# Shaping a helical minibinder against a cupin domain

The target is an (S)-ureidoglycine aminohydrolase cupin domain-containing protein from Microbacteriaceae, possibly a single domain of it: MSEQFITAGSVDAAKREPFEVGEVQWVRRPGEGERDELSAGYWFITPEQTPGPMVVVAHADETIYIIEGRVRIEPEGSAAFEVSAGGSASMNKGVSATWTVLEPTVEFFVYS

The starting design is a 72-residue minibinder: SRDYTLDELLRIGREGIAADPGVFTSPDFQRLKRRLRKVARESGDEEDKARVAAFLQEVWRILNAAALAALQ

Predicted starting complex, target first:
């Protein structure tokens, strides 16, 4: 494999595949490049798929951008906040937060 | 061989969860999940893909229920 690794993609619901909760469309799969922790894609989630809050612990540094929808994030020990279309958030590996999906949401994420 | 089959990976995962649900957050279990996802991605068998997806979704449900209970 050459050292030059390039992937590209645009959000496309038809390319979704099952995820632990919701669906994901990968742009860069875990392990595809030389850095195992680096992955990126689009996460698709609805309130119906998670009828209650969910606890998320970041397995790597994570940065997100909400393309569509709205989520509420309550980090352990900190005040909750919402992120909606056009909004971003970033968190260190190990951060634990409770997420509530408030509207059908499409999120671009990067683990790094 | 040292290469685990899908059946062996799923068995290891289920036994680990049954013994200690807290194992889900360990580095070893994160590696198991990555191996399972790779098997599903590379398999030409839709049943294999479905088995991996179902297992990972079950793991998530168990973890989430335990985490929510701990917050109460």
């Amino acid at each position: 494999m050459s050292e030059q690794f390039i992937t590209a993609g645009s959000v496309d619901a038809a390319k979704r595949e099952p995820f632990e909760v919701g669906e994901v469309q990968w742009v860069r799969r875990p392990g595809e490049g030389e850095r195992d922790e680096l992955s990126a894609g689009y996460w698709f989630i609805t309130p119906e798929q998670t009828p209650g809050p969910m606890v998320v612990v970041a397995h790597a540094d994570e940065t997100i951008y909400i393309i569509e929808g709205r989520v509420r994030i309550e980090p352990e020990g900190s005040a909750a906040f919402e992120v909606s279309a056009g909004g971003s958030a970033s968190m260190n590996k190990g951060v634990s937060a409770t997420w509530t999906v408030l509207e059908p949401t499409v999120e671009f994420f990067v683990y790094s | 061989s040292r290469d685990y089959t899908l059946d062996e990976l799923l068995r290891i995962g289920r036994e680990g969860i049954a013994a200690d649900p807290g194992v889900f957050t360990s580095p070893d279990f994160q590696r198991l999940k990555r191996r399972l996802r790779k098997v599903a991605r590379e398999s030409g068998d839709e049943e294999d893909k479905a088995r991996v997806a179902a297992f990972l979704q079950e793991v998530w449900r168990i973890l989430n229920a335990a985490a929510l209970a701990a917050l109460q």

The site on the target combines strand residues (Trp26, Met54, Val55, Val57 and Thr98) with loop residues (Pro18 through Val21, Arg29, Pro30, Pro51, Pro53 and His59). Much of it is nonpolar, with charge supplied by Glu20 and Arg29. The binder faces it mainly with helices 3 and 4.

The structures and binding effects described here all come from computational prediction, and none is measured. Each round makes one mutation in the working design, meaning the best binder so far, and is compared with it.

## The edges of the interface

Round 1. What happens on changing leucine 68 to aspartate, in helix 4?

Result: Predicted affinity is lower, so the starting design stays. Leu68 rests against the target's Val55, whereas the aspartate variant cannot be placed on the target with confidence. A short, charged side chain is probably a poor partner for valine, which offers nothing to replace the water around a carboxylate.

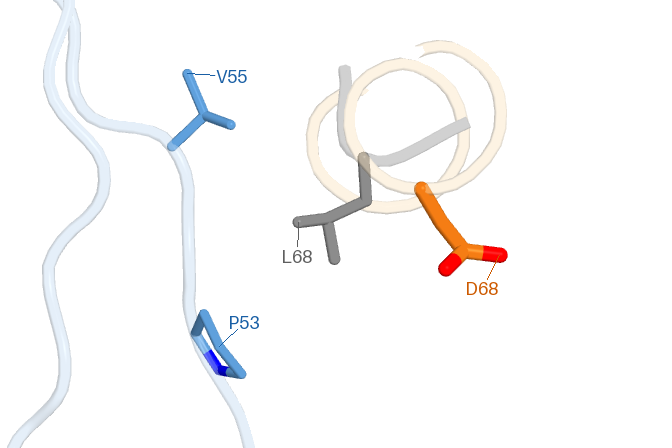
Leucine 68 to aspartate, with the old side chain in gray, the new one in orange, and target residues Pro53 and Val55 in blue. Dashes in these pictures mark polar contacts in a single prediction; only those that persist from model to model count as bonds in the text.

Round 2. How does arginine 34 to valine, in helix 3, affect the design?

Result: The variant ranks higher and becomes the working design. Arg34 has no consistent partner, but Val34 packs against the target's Pro30, and the binder's Gln30 gains contact with the target's His59. A compact nonpolar group plausibly suits the proline ring better than a long, charged one.

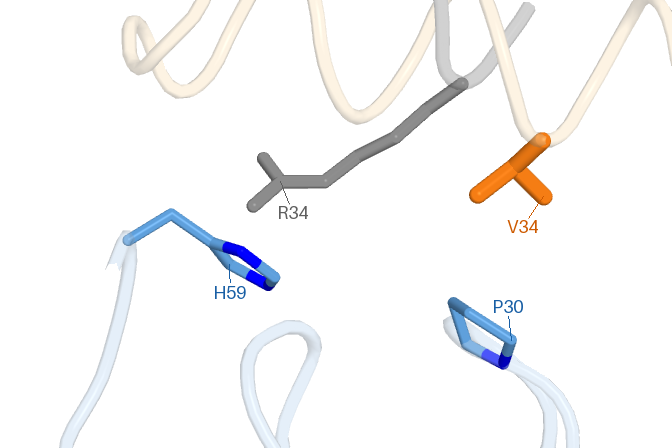
Arginine 34 to valine, with target residues Pro30 and His59.

Round 3. What does leucine 68 to alanine do?

Result: It ranks lower, and leucine stays. The modelled binding arrangement becomes uncertain. Alanine is nonpolar and favors helices, but its methyl group probably falls short of the target's Val55, which leucine reaches.

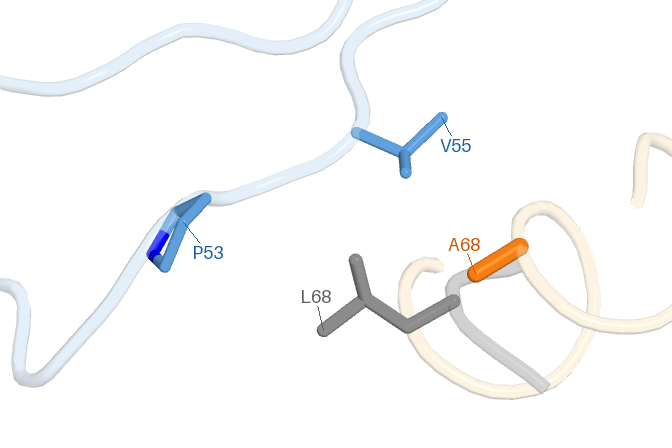
Leucine 68 to alanine, beside the target's Pro53 and Val55.

## Along helix 4

Round 4. How does glutamine 57 to phenylalanine fare?

Result: Predicted affinity is far lower, and the mutation is dropped. Gln57 lies against the target's Glu20, and with phenylalanine no reliable complex emerges. A rigid ring may crowd this loop, and it lacks the hydrogen-bonding groups that make an amide a comfortable neighbor for glutamate.

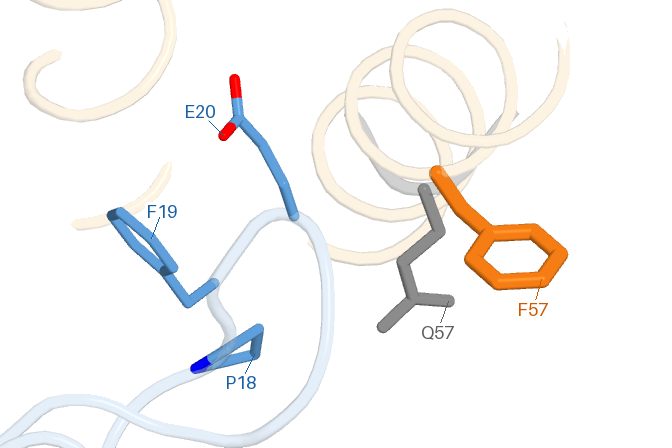
Glutamine 57 to phenylalanine, with target residues Pro18, Phe19 and Glu20.

Round 5. What follows from leucine 71 to alanine, near the binder's C terminus?

Result: The ranking is essentially unchanged, and the working design keeps leucine. Leu71 only grazes the target's Val55 and Thr98, while Ala71 makes no lasting contact. Such a glancing touch appears to contribute little.

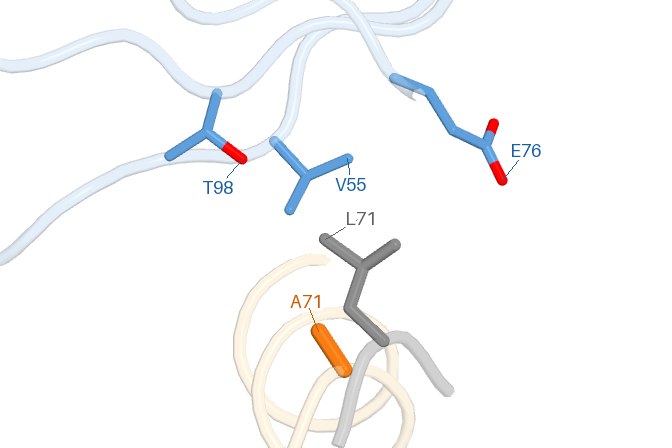
Leucine 71 to alanine, with the target's Val55, Glu76 and Thr98.

Round 6. What is the effect of asparagine 64 to serine?

Result: This variant ranks lower and is set aside. Asn64 packs against the target's Met54 and hydrogen bonds to the backbone of its Val55, but Ser64 holds on to neither. Serine can also form hydrogen bonds, so its shorter reach is the likely problem.

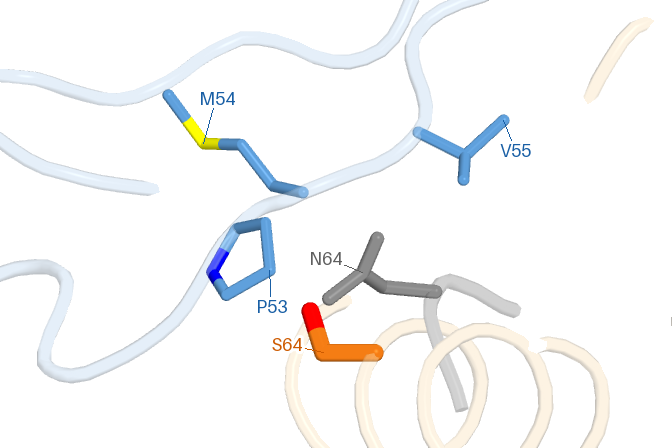
Asparagine 64 to serine, with target residues Pro53, Met54 and Val55.

## Around the target's Glu20

Round 7. How does the design respond to arginine 37 to lysine, in helix 3?

Result: Predicted affinity is much lower, so arginine remains. Arg37 forms a salt bridge with the target's Glu20 and leans on its Phe19 and Trp26. The lysine variant has no dependable placement. Charge alone seems insufficient: arginine's flat guanidinium group can engage a carboxylate while lying against aromatic rings, a combination that lysine's amine reproduces poorly.

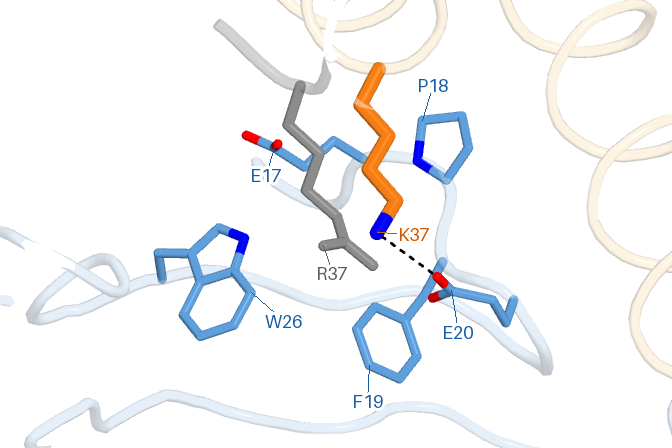
Arginine 37 to lysine, with target residues including Phe19, Glu20 and Trp26.

Round 8. What comes of lysine 33 to methionine, one helical turn away?

Result: The design ranks far lower, and lysine is retained. Lys33 also forms a salt bridge with the target's Glu20, and with methionine the prediction settles on no clear complex. Methionine is similarly long and flexible but neutral, which points to the lost charge as the cause.

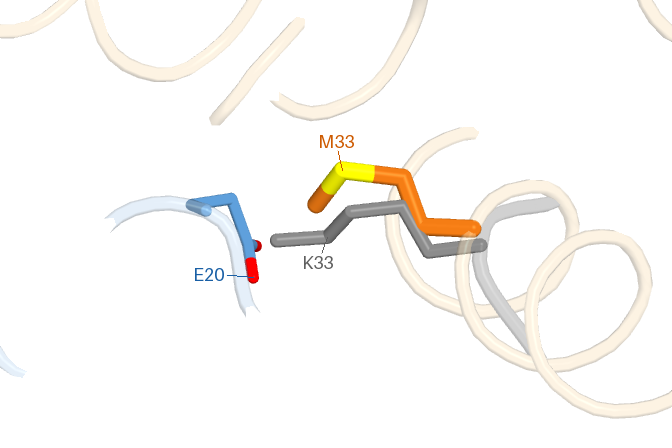
Lysine 33 to methionine, laid onto the earlier design's pose beside the target's Glu20.

Round 9. And what of lysine 33 to tyrosine?

Result: Predicted affinity is again far lower, leaving the working design as it is. The variant's position on the target is uncertain. Tyrosine could donate a hydrogen bond to the target's Glu20, but a bulky, neutral ring apparently cannot stand in for lysine's salt bridge.

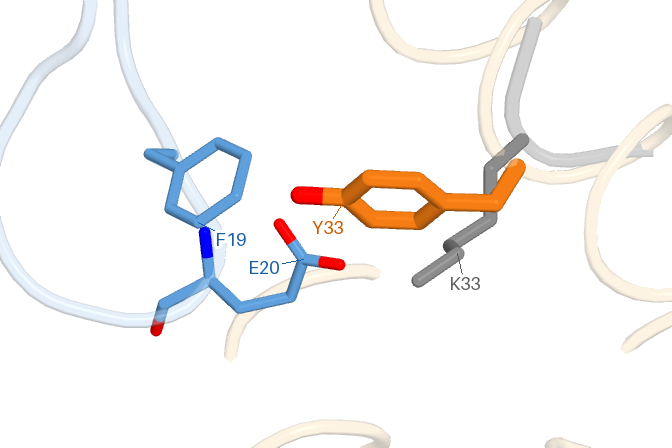
Lysine 33 to tyrosine, overlaid on the earlier design's pose with the target's Phe19 and Glu20.

Round 10. Where does tryptophan 60 to glutamate, in helix 4, rank?

Result: It ranks far lower and is discarded. Trp60 spans the target's Glu20, Val21 and Met54, linking separate stretches of the site. No trustworthy arrangement is found for the variant. Glutamate probably sacrifices that broad packing surface while bringing a repelling negative charge toward Glu20.

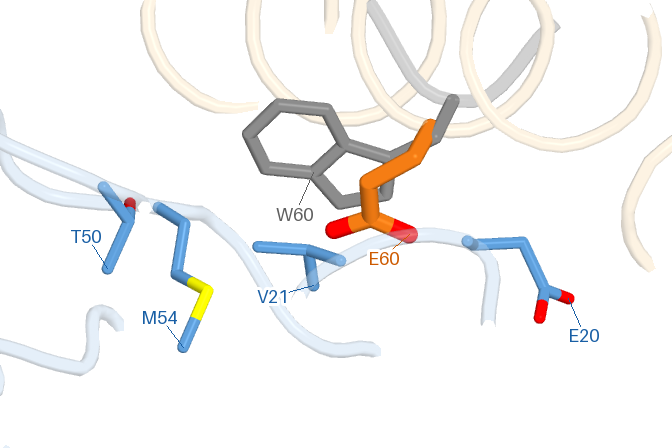
Tryptophan 60 to glutamate, laid onto the earlier design's pose with target residues Glu20, Val21, Thr50 and Met54.

Round 11. What happens with leucine 56 to tyrosine, also in helix 4?

Result: Predicted affinity is much lower, and leucine stays. Leu56 only brushes the target's Glu20, yet the tyrosine variant cannot be docked reliably. That faint contact does not explain so large a loss, though the bigger ring might disturb neighboring side chains or the binder's own packing.

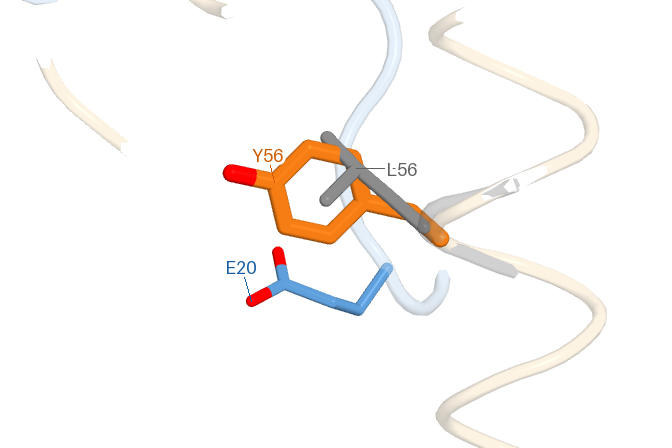
Leucine 56 to tyrosine, superposed on the earlier design's pose near the target's Glu20.

## The Val55 patch and positions beyond it

Round 12. How does leucine 68 to phenylalanine compare with the working design?

Result: It ranks far lower and is not kept. Leucine's contact with the target's Val55 gives way to an ill-defined complex. Since phenylalanine is also hydrophobic, the likely difficulty is the size and flat shape of its ring.

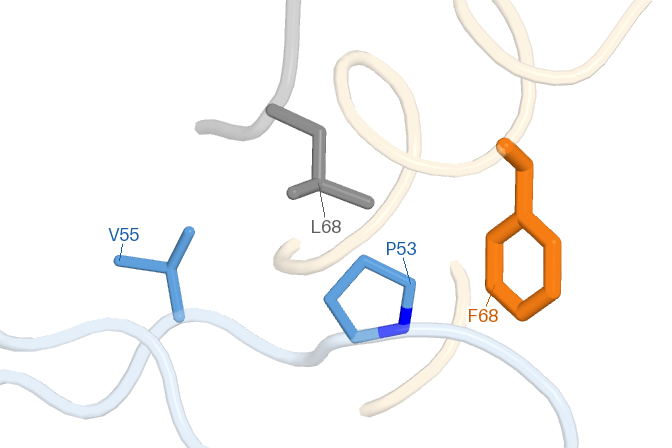
Leucine 68 to phenylalanine, laid onto the earlier design's pose with the target's Pro53 and Val55.

Round 13. What does leucine 68 to tyrosine bring?

Result: Predicted affinity is lower, so Leu68 remains. An aromatic ring again seems a poor substitute for leucine against the target's Val55. The loss is smaller than with phenylalanine, but neither variant has a reliable structure to show why.

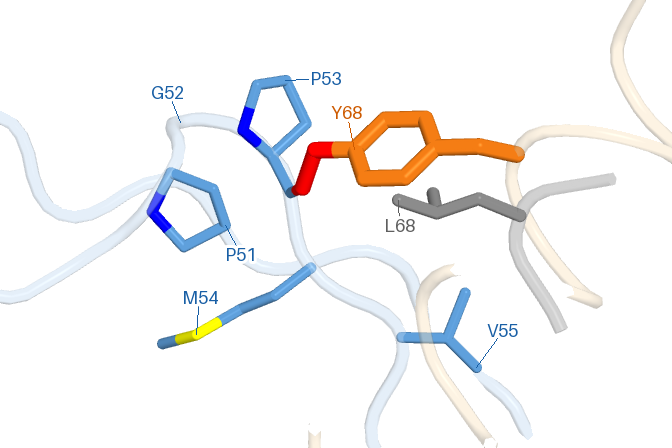
Leucine 68 to tyrosine, with the target's Pro51 through Val55.

Round 14. What is the effect of arginine 11 to alanine, in helix 1?

Result: The variant ranks higher, and Ala11 joins Val34 in the working design. Neither side chain at position 11 keeps in touch with the target, so contacts do not explain the gain. An indirect effect on the binder's fold or overall charge is possible.

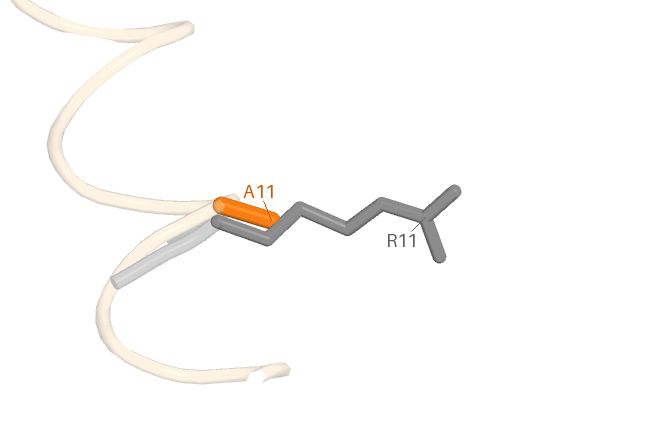
Arginine 11 to alanine, with no target residue close enough to be drawn.

Round 15. How does leucine 63 to tyrosine, in helix 4, fare?

Result: Predicted affinity is far higher, and the mutation is carried forward. Leu63 has no stable contact with the target, whereas Tyr63 packs against its Val55 and hydrogen bonds to that residue's backbone. Elsewhere, the binder's Phe24 now meets the target's Glu20, and the binder's Trp60 reaches the target's Pro51. Tyrosine seems to suit this strand by offering both a ring for the nonpolar side chain and a hydroxyl for the polar backbone. The more distant gains suggest that the binder also settles a little differently.

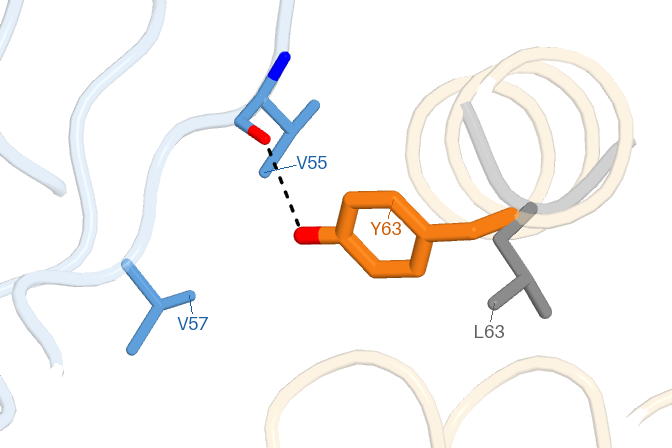
Leucine 63 to tyrosine, with target residues Val55 and Val57.

Round 16. What comes of leucine 68 to valine?

Result: The two designs rank about level, and leucine is kept. In the working design, Leu68 now touches the target's Pro53 and Val55, while Val68 retains only Pro53. The binder's Gln30 gains a hydrogen bond to the target's His59 and its Leu56 meets the target's Glu20, but its Trp60 loses the target's Pro51. A branched aliphatic side chain appears adequate here, although Tyr63, absent from the earlier rounds at this position, may cushion the change.

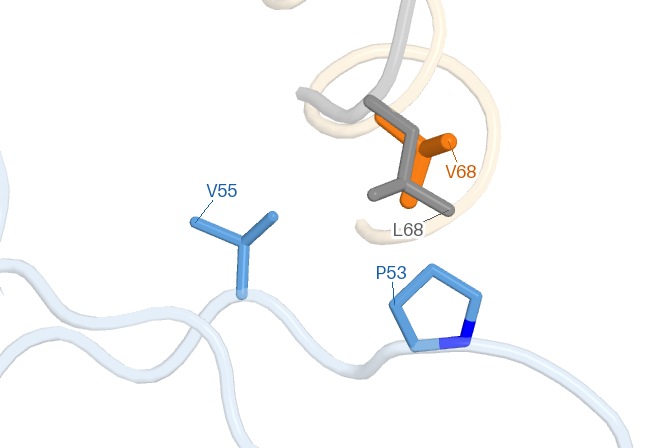
Leucine 68 to valine, beside the target's Pro53 and Val55.

Round 17. Where does glutamine 30 to glutamate, in helix 3, leave the design?

Result: Predicted affinity is about the same, and glutamine stays. Both side chains rest against the target's His59, and the variant also brings the binder's Leu56 against the target's Glu20. Their similar shapes probably preserve the packing, with no evident benefit from the added charge.

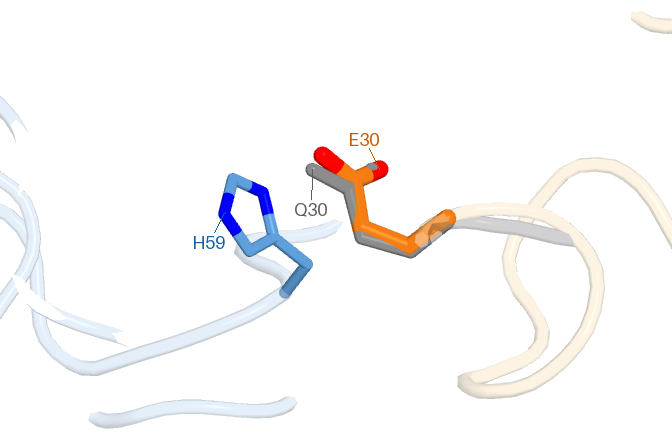
Glutamine 30 to glutamate, with the target's His59.

Round 18. What does leucine 71 to isoleucine do?

Result: The ranking hardly moves, so the mutation is not adopted. Leucine skims the target's Val55 and Thr98, and isoleucine skims only Thr98. The binder's Leu56 again picks up contact with the target's Glu20. As with alanine, position 71 seems too peripheral to matter much.

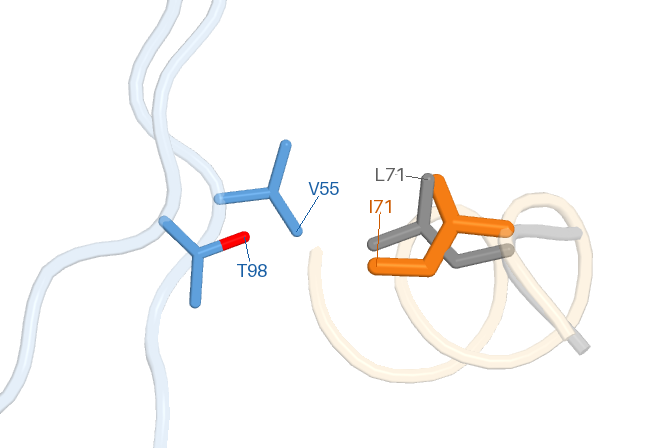
Leucine 71 to isoleucine, with target residues Val55 and Thr98.

Round 19. How does the design respond to asparagine 64 to aspartate?

Result: Predicted affinity is far lower, and asparagine is retained. Asn64 now hydrogen bonds to the target's backbone at Pro53 and Val55, while the aspartate variant yields no convincing complex. Aspartate has nearly the same shape but lacks the amide's hydrogen-bond donor, and it probably places a negative charge near backbone carbonyls. Together with the serine result, this suggests that both reach and donor chemistry matter.

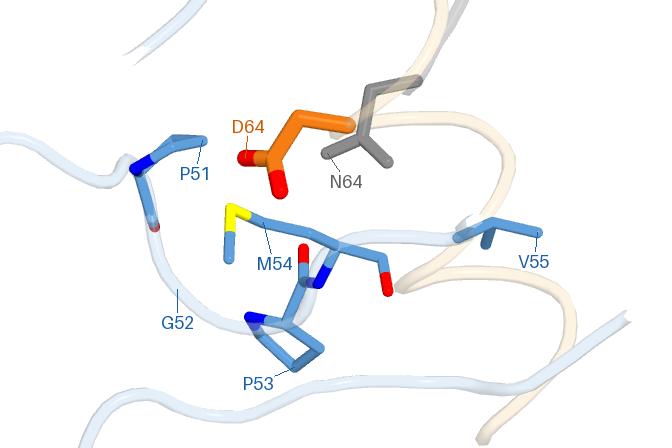
Asparagine 64 to aspartate, laid onto the earlier design's pose with the target's Pro51 through Val55.

## The whole interface

The best design overall is the one from round 15, combining arginine 11 to alanine, arginine 34 to valine and leucine 63 to tyrosine. It ranks far higher than the start, and its interface is predicted with confidence.

Its sequence is: SRDYTLDELLAIGREGIAADPGVFTSPDFQRLKVRLRKVARESGDEEDKARVAAFLQEVWRIYNAAALAALQ

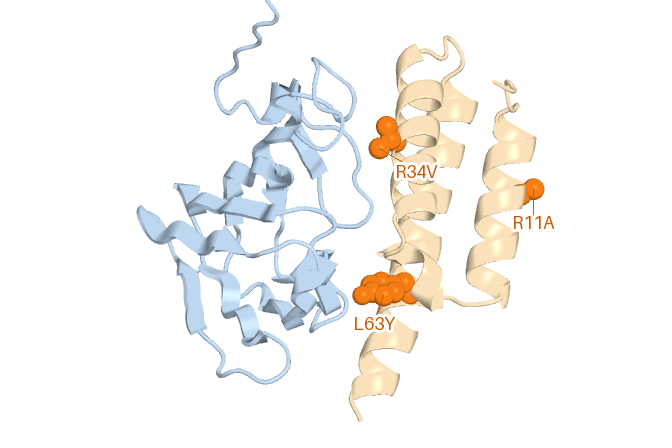
The final complex, with the target in pale blue, the binder in pale orange, and side chains that differ from the start as orange spheres.

Around the target's Glu20, the predictions favor a binder with salt bridges from lysine at 33 and, specifically, arginine at 37. They also favor a polar amide at 57, which in the best design hydrogen bonds to the backbone of the target's Phe19, and a broad tryptophan ring at 60 reaching across to the target's Met54.

Along the target's Val55, they favor side chains that engage the backbone: tyrosine at binder position 63 and asparagine at 64. Position 68 does best with a branched aliphatic residue, either leucine or, at least alongside Tyr63, valine. Valine at 34 suits the target's Pro30, and alanine is preferred to arginine at 11, away from the site. Binder positions 30 and 71 tolerate the substitutions tried.

The changes to avoid, by these predictions, are removing the charge at 33, putting an acid at 60, 64 or 68, shrinking 64 to serine or 68 to alanine, and introducing aromatic rings at 56, 57 or 68. Even conservative swaps, such as lysine at 37 or aspartate at 64, are disfavored where a contact appears to depend on a particular chemical group.